The target is an Ig-like domain-containing protein from Nocardiopsis.

Target sequence: MKHKRSTFLTTALAAAATAALLHAQPAWADTSCLSVPTDPALSASGTHVSAGARNGCGALTVLWLVRLATPTQPRTIQERALPAGTEGTVHVDCRRTGTHSYQAVVWDPNMMFNRTSSTVTLTC

Starting nanobody, numbered sequentially along the chain: QVQLVESGGGSVQAGGSLRLSCAASGNITDNMVFGWFRQAPGKEREGVAALIPFIGRTYYADSVKGRFTVSLDNAKNTVYLQMNSLKPEDTALYYCAARDFLRDGFSGDERDYDYWGQGTQVTVSA

Here is the predicted structure of the unmutated complex.
Amino acid sequence: MKHKRSTFLTTALAAAATAALLHAQPAWADTSCLSVPTDPALSASGTHVSAGARNGCGALTVLWLVRLATPTQPRTIQERALPAGTEGTVHVDCRRTGTHSYQAVVWDPNMMFNRTSSTVTLTC
Amino acid sequence: QVQLVESGGGSVQAGGSLRLSCAASGNITDNMVFGWFRQAPGKEREGVAALIPFIGRTYYADSVKGRFTVSLDNAKNTVYLQMNSLKPEDTALYYCAARDFLRDGFSGDERDYDYWGQGTQVTVSA
């Protein structure tokens, strides 16, 4: 069972991203350190969509789980901070939402670099 | 696809200001990231600033922080780079570039950007 602590790290990301802008060189110089996120997948219980990534870089990065927009529903994003040298997952409750396309993205707060998963369609 | 046209380059004395414009047209999506790059003579092209409109974030290279500001006029699909307190080392050919944020940006540099303008020259004299 996945822990549900990831949502609190999202708020810390905004503050950390601001600090990174004060001192960071663009992460593009060290892109090999950041993993491609896993393709989004249903949890074992079928109640959540989850994706993960590893941050082997020396700076904070951000993991997103994106539920892509449809003609009737807007895009949504779940966010988790990945401190340097850590790994983690991000989750979204998908109960009773039906079929949607999802993509995971990990990105550098300096916005010069990102890695993306495949886009997958899941029915929850 | 997306077309980008820069304007506003020119010559200025050190300490002066210039405003570059990048008019974007074509199939512009909500996921577009806009970047400014520059290439000085004999140097590799480098990232200067980036803007992600859909999350409202901007980023700057350390060498330009506090002096340069990137912004977007959504009505005109035009990205601006306001350059203040210019130095001779800011002399370069400046490029506007764009990519879809949801497309993989594996290289972390200009190789991730799919659409490019032709560039506008900025010359800062001592």

All structures and outcomes here are computed predictions, and none has been tested experimentally.

## Mutant 1: F101T/F106Q

In the binder's CDR3, F101 rests against target W64, W107 and N114, while F106 only grazes target T31 and F113. With both replaced, predicted affinity falls. No reliable pose emerges, so new contacts cannot be assigned. Losing the ring at 101 is a plausible cause, but neither substitution is tested alone.

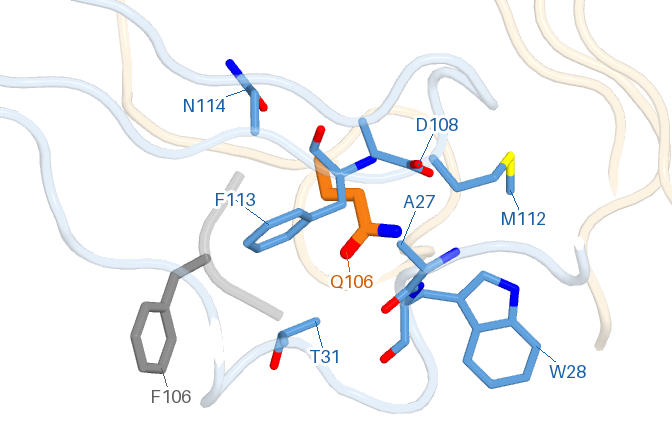
F106Q, overlaid on the parent pose near target T31 and F113, with the old side chain gray, the new one orange and target residues blue. Throughout, dashed lines are the polar contacts of just the one model drawn; the text counts only contacts that most of the models share.

## Mutant 2: T58L/F101L

Binder T58, in CDR2, has no consistent target contact, whereas F101 lies against target W64 and W107. Predicted binding is weaker with leucine at both positions. The pose is again uncertain. Hydrophobicity alone may not replace an aromatic ring beside those tryptophans, although T58L could also be responsible.

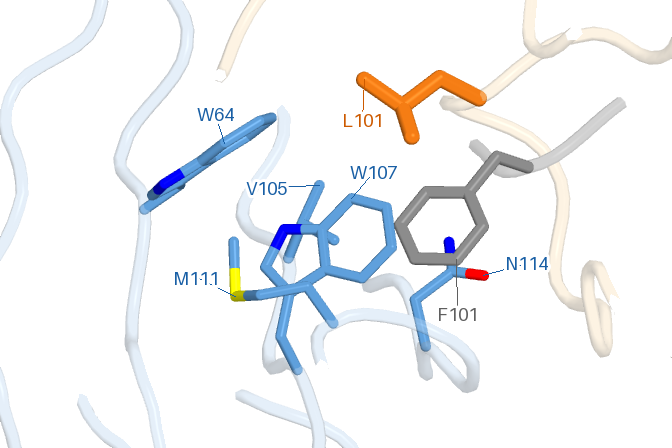
F101L with target W64, V105, W107 and N114.

## Mutant 3: D104E/G108P

In CDR3, D104 forms a salt bridge with target R115 and hydrogen bonds with target T116, and G108 brushes target W28 and M112. The pair is predicted to destabilize the complex. With no dependable pose, explanations are guesses: glutamate keeps the charge but may reach too far, or proline may restrict the loop.

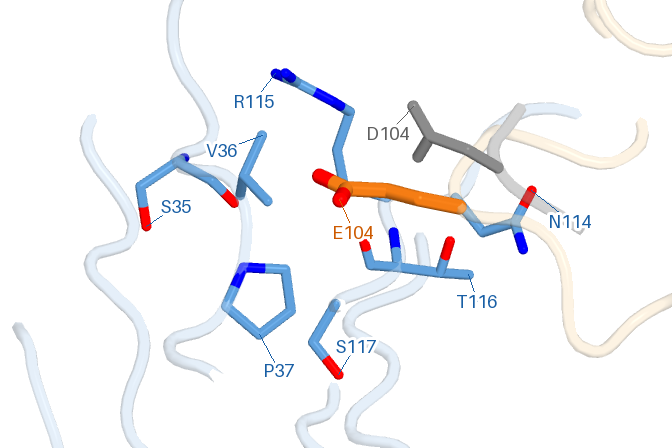
D104E, overlaid on the parent pose beside target R115 and T116.

## Mutant 4: F106G/E110L

Binder F106 makes only glancing contact with target T31 and F113, and E110, also in CDR3, has no regular partner. Predicted affinity rises sharply, and this mutant becomes the parent sequence.

G106 just reaches target D30 and R115, and L110 makes no lasting contact. However, the binder shifts, bringing its V33, A50 and I52 against target W107, while its I55 leaves that ring and its R103 and G105 lose backbone hydrogen bonds to target N114. Glycine may let the loop settle differently, though E110L could contribute too.

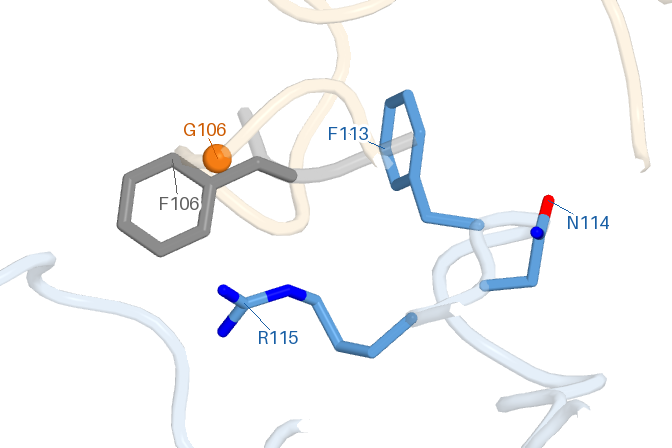
F106G near target F113, N114 and R115.

## Mutant 5: R99H/G106W

In CDR3, R99 hydrogen bonds to target N114, and G106 lightly contacts target D30 and R115. Predicted binding is much weaker. H99 keeps the bond, and W106 adds hydrogen bonds to target N114 and T116. Yet the binder moves, separating its A50 from target W107 and its F54 from target V66. Bulk at 106 may gain local contacts at the expense of the overall fit, though R99H is not ruled out.

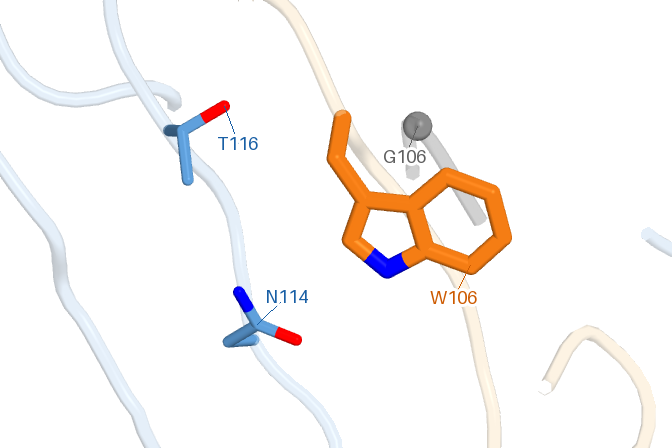
G106W with target N114 and T116, the parent overlaid on the new pose.

## Mutant 6: L102P/S107A

L102 in CDR3 lies against target Q103 and hydrogen bonds to it through the backbone, while binder S107 skims target T31 and S32. Predicted affinity falls steeply. A107 gains a backbone bond with target M112, but P102 hardly contacts Q103 in the shifted pose. Proline lacks an amide hydrogen and constrains the backbone, which could explain the lost bond.

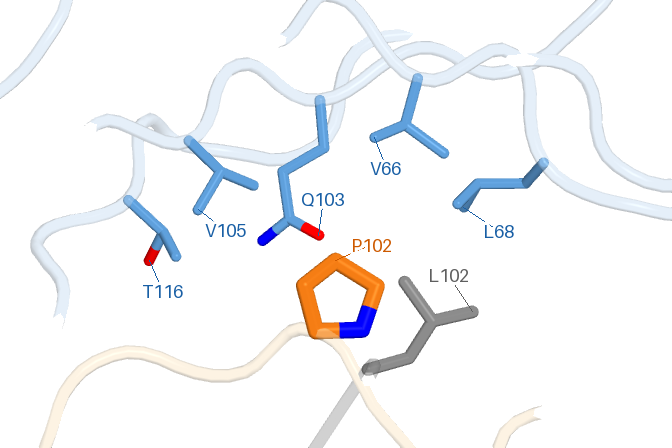
L102P among target L68, Q103 and V105.

## Mutant 7: D104H/L110V

Binder D104 pairs with target R115 and bonds to the backbone of target T116, whereas binder L110 has no steady partner. These substitutions are predicted to destabilize the complex greatly. H104 only grazes target N114 and T116, V110 stays unengaged, and the pose shifts. The likeliest cause is the loss of the negative charge facing R115.

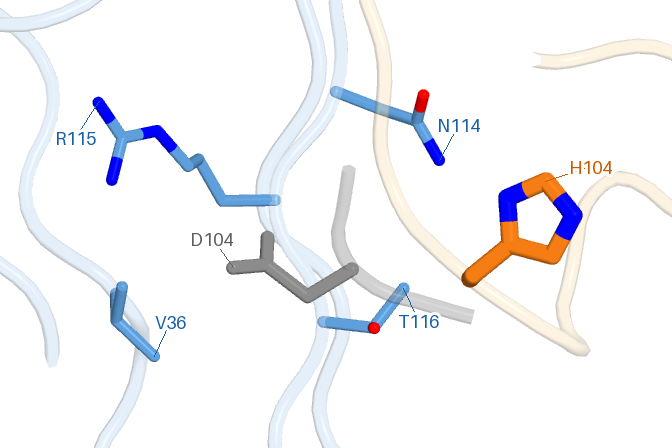
D104H beside target N114, R115 and T116.

## Mutant 8: F54W

F54 in CDR2 sits against target V66 and R75, with a backbone hydrogen bond to the latter. Tryptophan makes predicted binding far weaker. W54 contacts target W64, R75 and I77, but the binder's V33 and A50 leave target W107, and its I55 leaves target I77. The larger ring seems to fit only by displacing the binder.

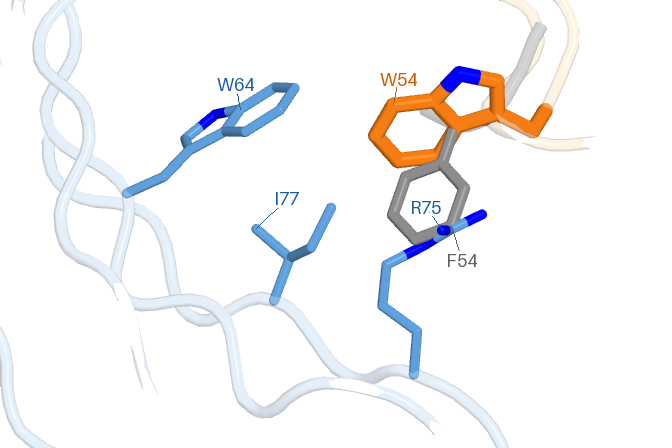
F54W with target W64, R75 and I77, the parent overlaid on the new pose.

## Mutant 9: I55Y/S107F

I55 in CDR2 nestles against target W64 and I77, and binder S107 is at the edge of target T31 and S32. With aromatics at both positions, predicted affinity falls a long way. No trustworthy pose is available, so crowding by either ring is only a possibility.

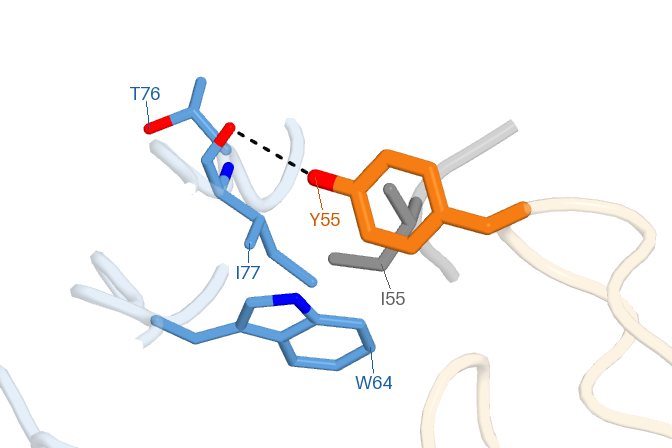
I55Y near target W64, T76 and I77.

## Mutant 10: F54W/Y113R

Binder F54 contacts target V66 and R75, and Y113 in CDR3 hydrogen bonds to the backbone of target M112. Predicted binding is weaker. In a different pose, W54 again meets target W64, R75 and I77, while R113 finds no stable contact. The contacts do not explain why the loss is smaller than with F54W alone.

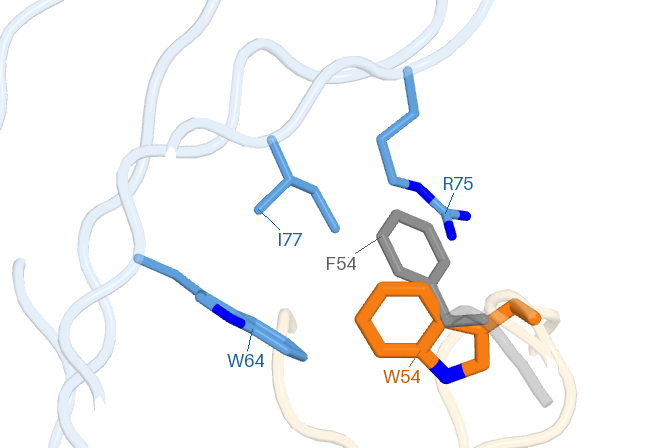
F54W beside target W64, R75 and I77, with the parent placed on this mutant's pose.

## Mutant 11: Y59L

Y59 in CDR2 leans on target W107 and P109. Leucine here is predicted to destabilize the complex severely. L59 lies against target N110 and M111 instead. As the binder shifts, its F101 gains contact with target W107, but its V33 and A50 lose it. Leucine's purely nonpolar contacts apparently cannot make up for the rearrangement.

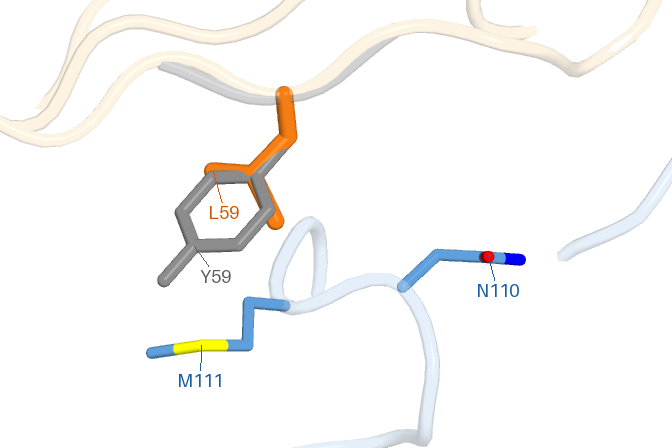
Y59L with target N110 and M111, the parent overlaid on the new pose.

## Mutant 12: Y59T

The same binder tyrosine, lying against target W107 and P109, now becomes threonine. Predicted affinity rises, and Y59T joins the parent sequence.

Like leucine, T59 contacts target N110 and M111, but it also hydrogen bonds to the N110 backbone. The pose shifts, placing binder framework residues F37 and E46 against target M112 and W28, respectively, while binder A50 leaves target W107. The comparison with leucine suggests that a small side chain with a hydroxyl suits this target loop's exposed backbone.

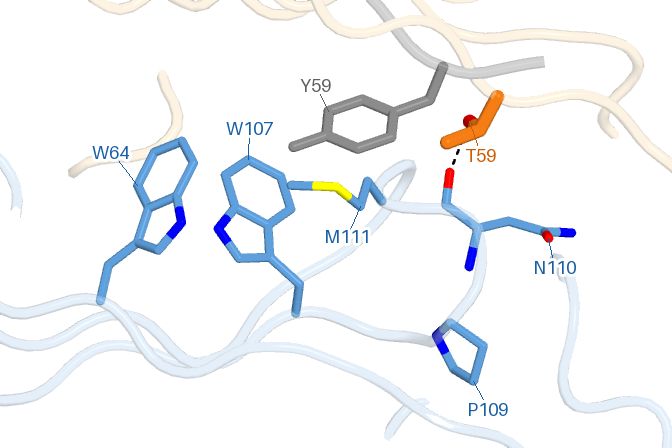
Y59T beside target W107, P109, N110 and M111.

## Mutant 13: D30N/I52V

D30 in CDR1 makes a backbone hydrogen bond to target R75, and I52 in CDR2 touches target W107 and M111. Predicted binding is stronger, so both substitutions are carried forward. N30 rests on target P74 and bonds to its backbone, V52 keeps the isoleucine's partners, and binder I55 regains target I77. The gain could come from the new CDR1 contact, a closer CDR2 fit, or both.

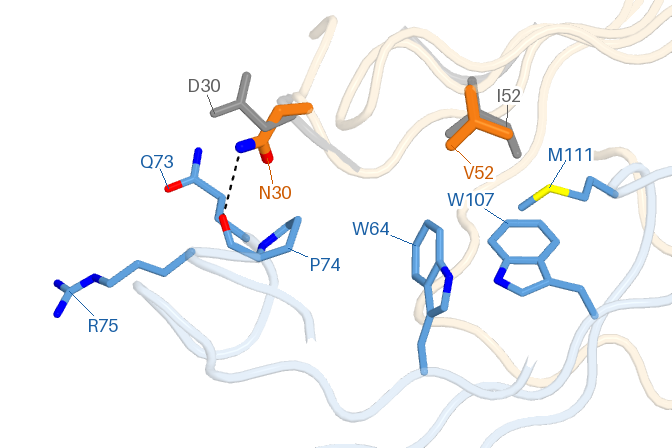
D30N/I52V with target P74, R75, W107 and M111.

## Mutant 14: I55G/Y113S

Binder I55 contacts target W64 and I77, while binder Y113 covers target M112 and F113 and bonds to the M112 backbone. Predicted affinity falls heavily. Neither smaller residue holds a target contact. The pose shifts, and despite new CDR3 backbone bonds, CDR1 loses its bonds to target T72 and P74. Stripping nonpolar contact from separate patches probably accounts for the drop.

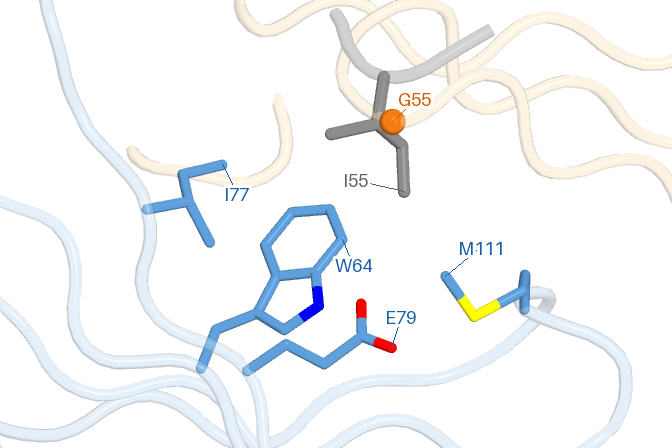
I55G near target W64, I77, E79 and M111.

## Mutant 15: S107T

S107 in CDR3 makes only faint contact with target Q25 and T31. Predicted affinity is essentially unchanged, and the parent sequence keeps serine. T107 gains a backbone hydrogen bond to Q25, but this peripheral contact seems to add little.

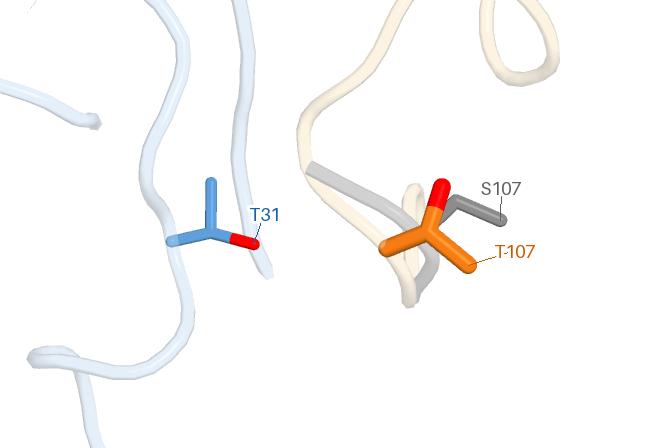
S107T next to target T31.

## What the predictions favor

The best design is mutant 13, which carries D30N/I52V/Y59T/F106G/E110L and has much stronger predicted binding than the starting nanobody.

Final sequence: QVQLVESGGGSVQAGGSLRLSCAASGNITNNMVFGWFRQAPGKEREGVAALVPFIGRTTYADSVKGRFTVSLDNAKNTVYLQMNSLKPEDTALYYCAARDFLRDGGSGDLRDYDYWGQGTQVTVSA

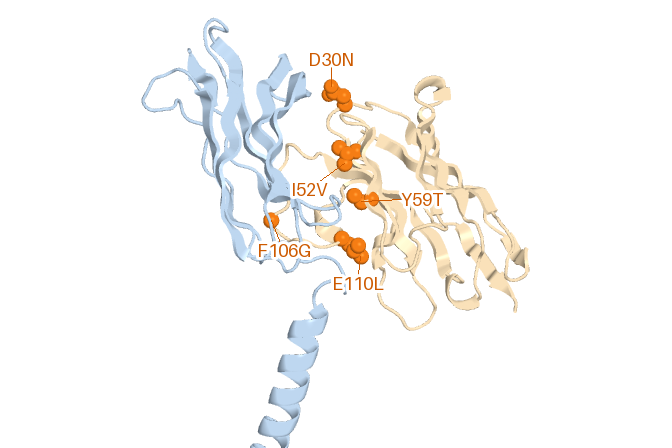
The final complex, with the target pale blue, the binder pale orange and side chains that differ from the start as orange spheres.

The predictions favor a binder that covers the target's hydrophobic W64, I77, W107, M111 and M112 with closely fitting nonpolar side chains. In the binder, these are aliphatic V33, V52 and I55, together with aromatic F37, F54, F101 and Y113. At binder position 54, phenylalanine is preferred to tryptophan.

Around that patch, the favored design makes specific polar contacts. Binder D104 and R57 form salt bridges with target R115 and E79, respectively. Binder R99 and the CDR3 backbone bond to target N114, and the backbone of binder L102 bonds to target Q103. Small polar residues at binder positions 30 and 59 bond to the target backbone at P74 and N110, with threonine at 59 the only gain traced to a single substitution. Glycine at binder position 106 accompanies the largest gain, together with E110L.

The predictions argue directly against tryptophan at binder position 54 and leucine at 59. Less certainly, since these come from paired substitutions, they discourage losing the ring at 101 or 113, replacing D104 or I55, adding bulk at 106, and putting proline at 102 or 108. A new local contact is best judged by what happens to the rest of the interface when the binder moves to make it.